Target, an HTH marR-type domain-containing protein: MHGFVMQAIGPQGTTAVDLGHTLGVTKQAAGKTIETLERIGYVERTRDPEDTRRKIVRLTPYGMDALARSAQIFDDLRARWSATLGEDRLQALESDLRKVTPADLWRLDAPGWFGTM

Starting antibody Fv, numbered sequentially along each chain: VH: EVQLQESGPSLVKPSQTLSLTCSVTGDSSSRDFWSWIRKFPGNKLEYMGYITYEGLTDYHPSLKSRISITRDTSKNQHYLQLSSVTTEDTATYYCANYTGDYWGEGTLVTVSA VL: DIVLTQSPATLSVTPGDSVSLSCRASQSIRKILHWYQQKSHESPRLLIKYATTSMSGIPSRFSGSGSGTDFTLSINSVETEDFGMYFCQQLRSSPITFGGGTKLEIK

Computed backbone of the complex, before any changes:
């Protein structure tokens, strides 16, 4: 699930409080996820230039690279599924998945799954 | 195969805005991020910034007050604007995808009175 | 900003020589370093990602090593098409930075 969290953080960053709000989890839960991503090297903490008492969590260039490469993997996977199922059946499957997937999850992932739809 | 091509003026006067277009053709990932990089005389490279598929940008801090990267997904193009240029902005400008797999040919922009 | 210092600035060799190009980071970047080649009148070409992983289609004579602050690009038995500029790039922290380059030229 790191991909959804990383998209919510982004290159401009957020606070642990705002991230928790966006993800529907506590600040403490968001903080533990941030620590994991920081250990991997995907995020870094910086001081908020507008409020030096706050820390901003943002993706490192390495984290952004991981997101970019994940999109390439998804596109390749979809191409292989289309070759197997046919485009019509794949579009029907994707439509059905959208119907049963929570809207907030779909919002975070929709551009990446279907490109610029 | 993905191809990138920079276009725009080769000569810009000081204090003007440098405007470049990157045109992307071929099969590219819909989730690609698009970067601008420049190479100064003397072979120094500078990573200027990028734009995500969602339209978010991140810029080199030294350029943040002067740079704008934008995109037009319907034309499959992205753009660089650099305002208030000086002769120190003379460089070859490249567009590339974020992961560095595809680069344009580069375009030399000279800033001269 | 993380500074990458490449040495030597110029390396003059005869085809067939084996060479090593150095890139040193001002602080640890783990293995989050790429190597690019740029020949005259060409765009940069990604050779090695993450210090050691060769990109598809890169000749086996190119290899990368190192971690932390000290990194090396090795070219075993330089060929005439290898002459040009070589740059390292770090992605560990914003902003993304490049080294000053090493020019590999014919002696």
């Amino acid at each position: 699930m790191h991909g959804f969290v990383m998209q919510a953080i982004g290159p401009q960053g957020t606070t642990a409080v705002d991230l928790g709000h966006t993800l529907g989890v506590t600040k403490q839960a968001a903080g533990k996820t941030i620590e994991t991503l920081e250990r991997i090297g995907y995020v870094e903490r910086t001081r908020d230039p507008e409020d030096t008492r706050r820390k901003i969590v943002r993706l490192t260039p390495y984290g952004m690279d991981a997101l970019a490469r994940s999109a390439q993997i998804f596109d390749d996977l979809r191409a292989r599924w289309s070759a197997t199922l046919g485009e019509d059946r794949l579009q029907a499957l994707e439509s059905d998945l959208r119907k049963v997937t929570p809207a907030d999850l779909w919002r975070l992932d929709a551009p990446g799954w279907f490109g610029t739809m | 195969e993905v191809q990138l091509q920079e276009s725009g003026p080769s000569l810009v006067k000081p204090s003007q805005t440098l405007s470049l277009t990157c045109s992307v053709t071929g099969d590219s990932s819909s989730r690609d991020f698009w970067s601008w990089i420049r190479k100064f005389p003397g072979n120094k490279l500078e990573y200027m910034g990028y734009i995500t598929y969602e339209g978010l940008t991140d810029y080199h801090p030294s350029l943040k007050s002067r740079i704008s990267i934008t995109r037009d997904t319907s034309k499959n193009q992205h753009y660089l604007q650099l305002s208030s240029v000086t002769t120190e902005d003379t460089a070859t400008y490249y567009c590339a995808n974020y992961t560095g797999d595809y680069w344009g040919e580069g375009t030399l922009v000279t800033v001269s009175a | 900003d993380i500074v990458l210092t490449q040495s030597p600035a110029t390396l003059s060799v005869t085809p067939g020589d084996s060479v090593s190009l150095s890139c040193r980071a001002s602080q640890s970047i783990r293995k989050i370093l790429h190597w690019y080649q740029q020949k005259s009148h060409e765009s940069p070409r990604l050779l090695i990602k993450y210090a050691t992983t060769s990109m598809s289609g890169i000749p086996s004579r190119f290899s990368g090593s190192g971690s932390g602050t000290d990194f090396t690009l090795s070219i075993n038995s330089v060929e005439t098409e290898d002459f040009g500029m070589y740059f390292c790039q770090q992605l560990r922290s914003s902003p993304i930075t490049f080294g000053g380059g090493t020019k590999l030229e014919i002696k």

All structures and binding effects here come from calculation, not from measurement.

## Variant 1

Problem: What does heavy Y53->F / light I32->L do?

Solution: It is predicted to be tolerated, ranking about level with the starting parent, which stays. Without its hydroxyl, heavy 53 in CDR-H2 trades a hydrogen bond to target Q7 for contact with target loop residues P111, G112 and W113, perhaps an even exchange. Light L32 meets target Y62 as isoleucine does.

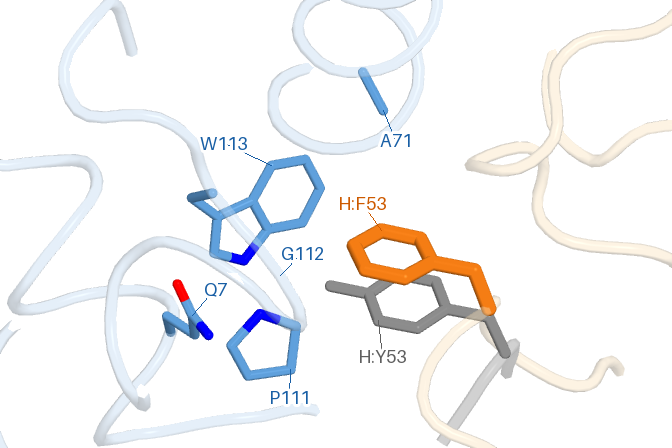
Heavy Y53->F near target Q7 and P111 to W113, with the old side chain gray, the new orange and the target blue. In every panel, a dashed line is a polar contact in that particular model; some don't hold up in repeat predictions, and the text doesn't count them.

## Variant 2

Problem: How does heavy Y50->F / heavy L56->Y / light I32->Y / light R92->D fare?

Solution: The modelled interface deteriorates, and the parent stays. Heavy F50 keeps target M64 and heavy Y56 reaches target P11 and Q12, but light Y32 moves from target Y62 to P61, which light D92 only grazes. The binder shifts, losing hydrogen bonds to target Q12 and P61, which may outweigh its new contacts.

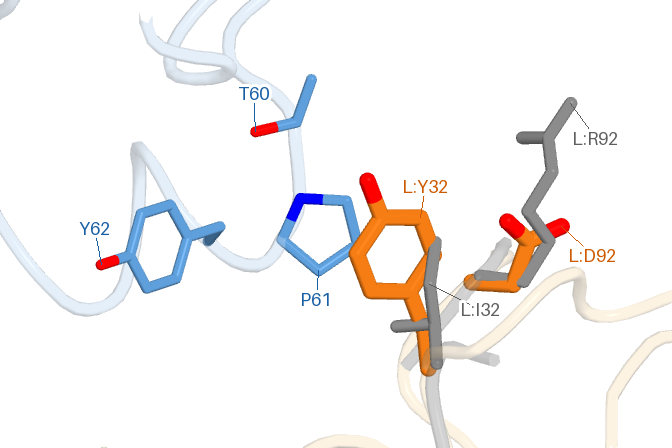
Light I32->Y / light R92->D near target T60, P61 and Y62, with the old binder overlaid on the new pose.

## Variant 3

Problem: What follows from heavy Y98->F / heavy T99->R in CDR-H3?

Solution: The pair is predicted to stabilize the complex and becomes the parent. Heavy F98 gives up a hydrogen bond to the target P61 backbone and rests against P61, M64 and D65, suggesting that a plain ring suits this helix. Heavy R99 keeps contact with target R69, while a potentially repulsive approach between light K49 and R69 disappears.

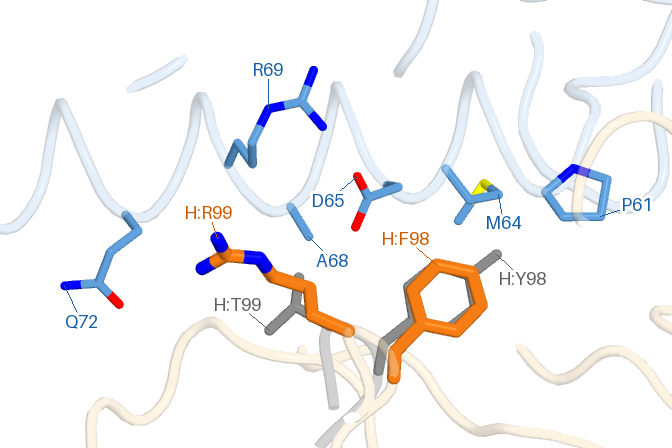
Heavy Y98->F / heavy T99->R beside target P61, M64, D65 and R69.

## Variant 4

Problem: What about heavy F98->W / heavy R99->G / light Y50->F / light S93->D?

Solution: The calculation strongly disfavors it, so the parent stays. Heavy W98 loses target D65, and heavy G99 has no side chain to reach R69. Light F50 cannot keep tyrosine's hydrogen bonds to D65 and R69. Light D93 loses the bond to target E44, plausibly through charge repulsion, and the pose shifts.

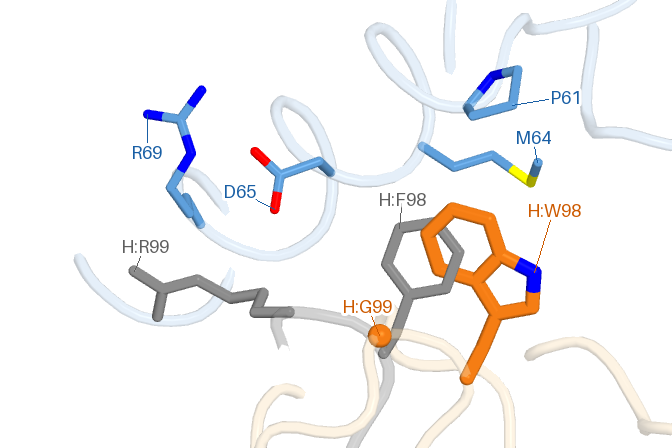
Heavy F98->W / heavy R99->G near target P61, M64, D65 and R69.

## Variant 5

Problem: What is the effect of heavy R31->E / heavy F98->Y?

Solution: It is predicted to be damaging and is dropped. In CDR-H1, heavy R31 lies against target A71 and forms a salt bridge with D75; glutamate, sharing D75's charge, makes no lasting contact. Heavy Y98 regains its bond to the target P61 backbone, but also undoes part of variant 3, so either swap may contribute.

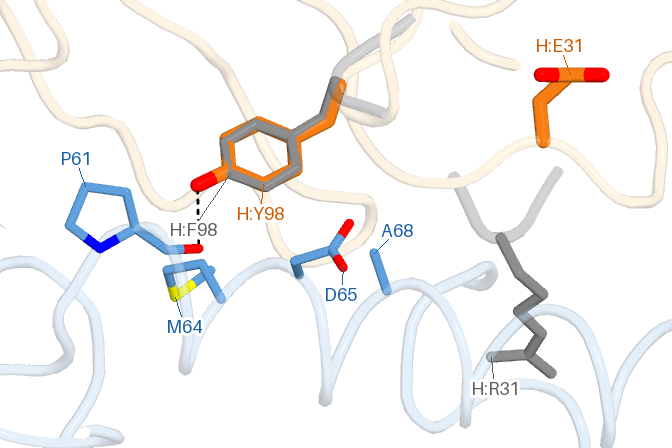
Heavy R31->E / heavy F98->Y with target P61, M64, D65 and A68, the old binder overlaid on the new pose.

## Variant 6

Problem: How does heavy F33->Y / heavy E54->K compare with the parent?

Solution: The modelled interface improves, and both swaps carry forward. Heavy Y33 in CDR-H1 keeps the ring against target M64 and A68 and adds hydrogen bonds to their backbone. Heavy K54 bonds to target Q7, where glutamate has no steady partner. Either addition could explain the gain.

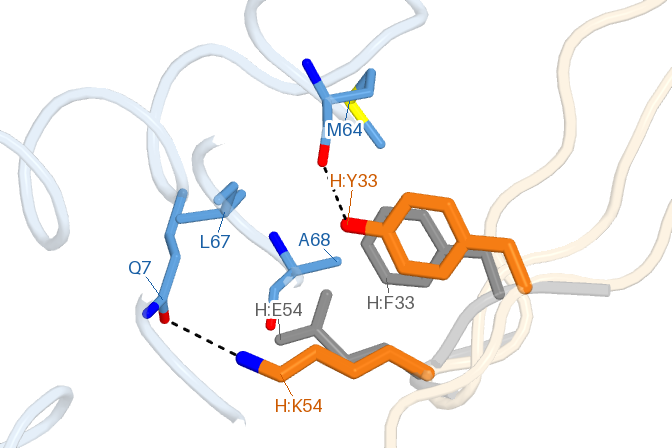
Heavy F33->Y / heavy E54->K near target Q7, M64 and A68.

## Variant 7

Problem: What happens with heavy R31->F / heavy Y33->F / heavy L56->E / heavy R99->Q?

Solution: These swaps are predicted to destabilize the complex greatly, and none is kept. Heavy F31 loses target A71 and the D75 salt bridge, a likely cost. Heavy F33 keeps its packing without the hydrogen bonds, heavy E56 still meets target P11, and heavy Q99 only skims the helix around target R69.

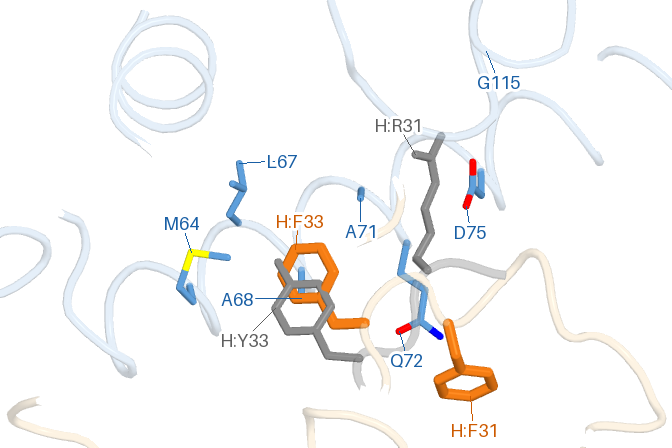
Heavy R31->F / heavy Y33->F near target M64, A68, A71 and D75.

## Variant 8

Problem: Where does heavy S30->K / light S94->D lead?

Solution: It is strongly disfavored by the calculation and discarded. No reliable pose emerges, so contacts cannot explain the result. In the parent, heavy S30 brushes target D75, and the backbone of light S94 in CDR-L3 bonds to target E44, which an aspartate might repel.

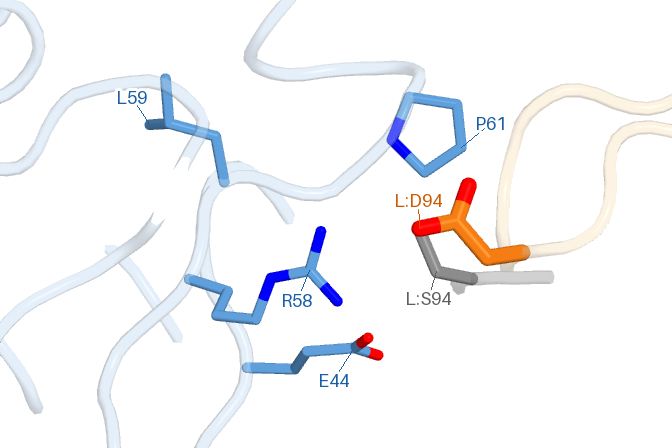
Light S94->D near target E44, R58 and P61.

## Variant 9

Problem: What comes of heavy S29->I / heavy R31->P / light I32->L / light Y50->L?

Solution: The modelled interface deteriorates sharply, leaving the parent in place. Heavy I29 loses serine's hydrogen bond to target Q72, and heavy P31 touches A71 and D75 without a salt bridge. Both light leucines contact target Y62, but L50 cannot bond to D65. Nonpolar contact appears to be a poor substitute for these polar links.

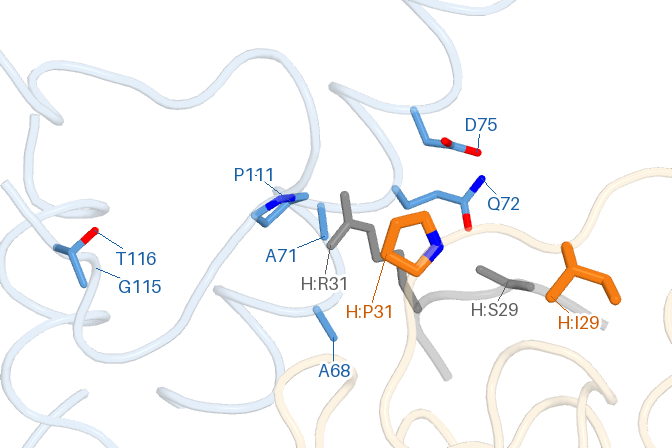
Heavy R31->P / heavy S29->I near target A71, Q72 and D75.

## Variant 10

Problem: What does heavy Y33->N / heavy D58->F change?

Solution: The pair is predicted to destabilize the complex and is set aside. Heavy N33 scarcely reaches target M64 and A68, which the ring covers in the parent. Heavy F58 in CDR-H2 gains M64, but heavy Y50 and F98 lose it, so the added ring seems not to compensate.

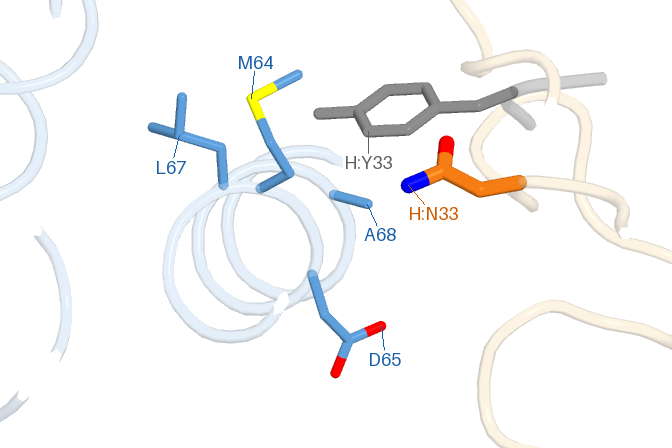
Heavy Y33->N near target M64, D65 and A68.

## Variant 11

Problem: How does heavy R31->Y / heavy Y33->D turn out?

Solution: It is predicted to be highly damaging, and the parent stays. Heavy Y31 only grazes target D75, and heavy D33 only grazes A68. CDR-H1 thus loses both its salt bridge and its ring packing on the helix, probably explaining the large drop.

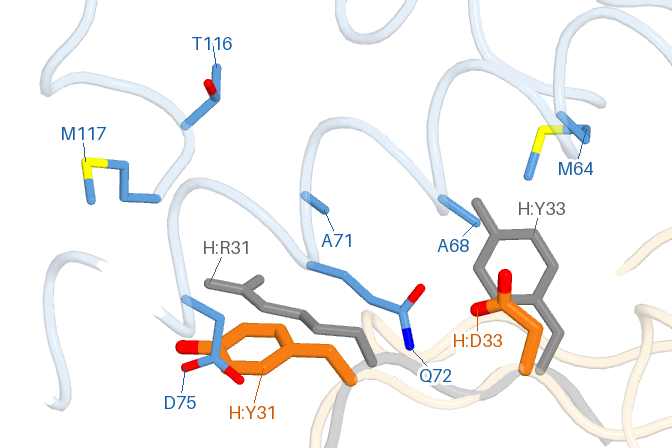
Heavy R31->Y / heavy Y33->D near target M64, A68, A71 and D75.

## Variant 12

Problem: What results from heavy R31->F / heavy F98->T / light R30->Y / light S94->N?

Solution: The calculation heavily disfavors this set, which is dropped. The pose is too uncertain to read. The swaps remove the salt-bridging heavy R31, the heavy F98 ring and light R30, which in the parent bonds from CDR-L1 to the backbone of target E38, R39 and I40. Their individual costs are unknown.

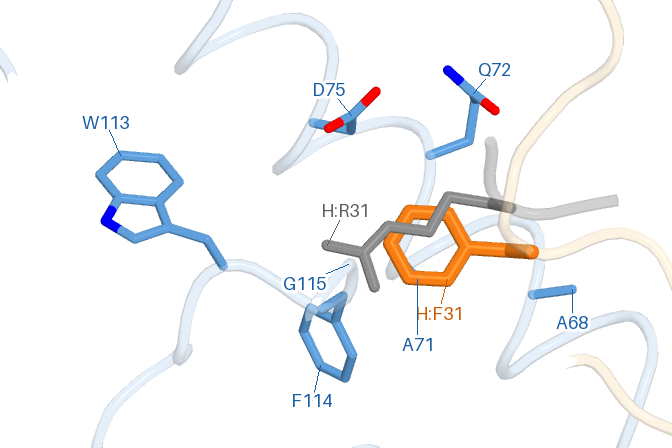
Heavy R31->F near target A71, Q72 and D75.

## Variant 13

Problem: What is the outcome of heavy R31->Y / heavy F98->V?

Solution: The modelled interface deteriorates greatly, so the parent remains. Here heavy Y31 lies along target A68, A71, Q72 and D75 and hydrogen-bonds to D75, though without arginine's charge. Heavy V98 loses target P61, M64 and D65, presumably being too short to replace the ring.

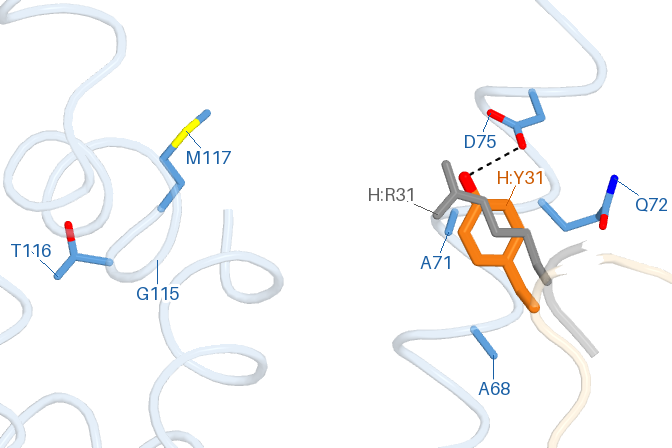
Heavy R31->Y beside target A68, A71, Q72 and D75.

## Variant 14

Problem: How does heavy Y33->F / heavy K54->S / heavy F98->Y / light K31->E perform?

Solution: It is predicted to be damaging and is not kept. Heavy F33 loses its hydrogen bonds but adds target L67, heavy S54 switches from target Q7 to D109, and heavy Y98 bonds to the P61 backbone again. Light 31 has no steady contact either way. The contacts single out no cause.

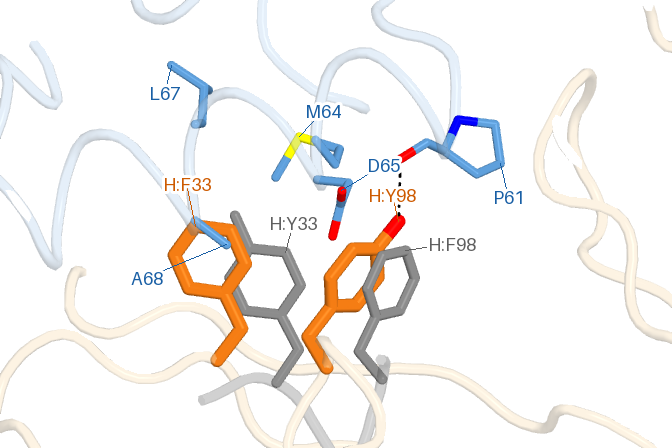
Heavy F98->Y / heavy Y33->F near target P61, M64, L67 and A68.

## Variant 15

Problem: What does heavy S30->R / heavy Y33->F / heavy L56->E / light L91->W bring?

Solution: The combination is predicted to be advantageous and becomes the parent. Heavy R30 bonds to target D75 through its backbone, and heavy S29 and R31 also gain bonds to D75. Light W91 in CDR-L3 keeps target P61 and the backbone bond with Y62 while adding D65. Heavy F33 still covers target M64 and A68, suggesting its ring matters more than a hydroxyl, and heavy E56 keeps P11. No swap can be credited alone.

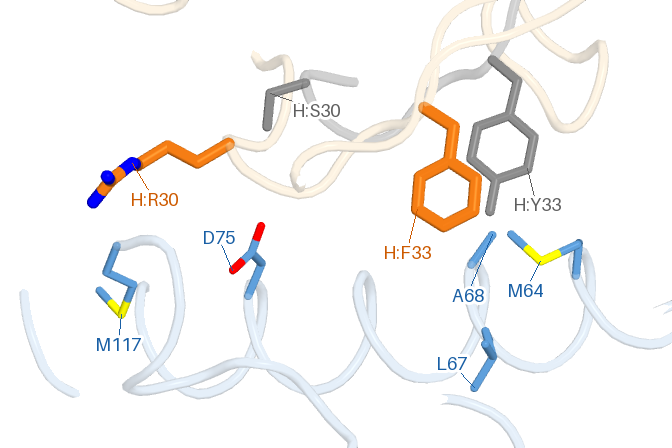
Heavy Y33->F / heavy S30->R near target M64, A68 and D75.

## The resulting design

Variant 15 is the best overall, predicted to be far better than the start, with moderate confidence in its interface. It carries heavy S30->R / E54->K / L56->E / Y98->F / T99->R and light L91->W, with heavy 33 back to phenylalanine.

Final sequence: VH: EVQLQESGPSLVKPSQTLSLTCSVTGDSSRRDFWSWIRKFPGNKLEYMGYITYKGETDYHPSLKSRISITRDTSKNQHYLQLSSVTTEDTATYYCANFRGDYWGEGTLVTVSA VL: DIVLTQSPATLSVTPGDSVSLSCRASQSIRKILHWYQQKSHESPRLLIKYATTSMSGIPSRFSGSGSGTDFTLSINSVETEDFGMYFCQQWRSSPITFGGGTKLEIK

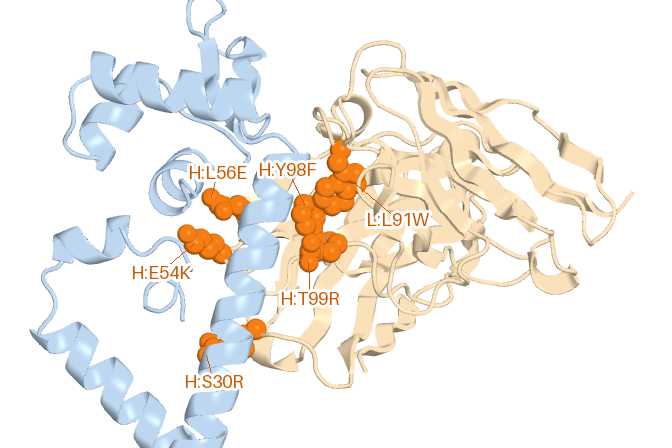
The whole final complex, with the target pale blue, the binder pale orange and side chains that differ from the start as orange spheres.

## What this target wants

The predictions favor aromatic side chains along the target helix from P61 to A68: phenylalanine or tyrosine at heavy 33, phenylalanine at heavy 98, tyrosine at light 50 and, in the final combination, tryptophan at light 91.

They also favor positive or hydrogen-bonding partners for the target's acids. Heavy R31 pairs with D75, supported by heavy S29 and the R30 backbone. Heavy R99 and light K49 and Y50 meet D65, while light S93 and S94 meet E44. At the edges, heavy K54 bonds to target Q7, and light R30 to the backbone of R39 and I40.

The calculations argue against replacing heavy R31, shrinking the rings at heavy 33 or 98, removing the light Y50 hydroxyl, or placing aspartate near target E44. Every such variant fares worse, although each includes other swaps, so these remain inferences.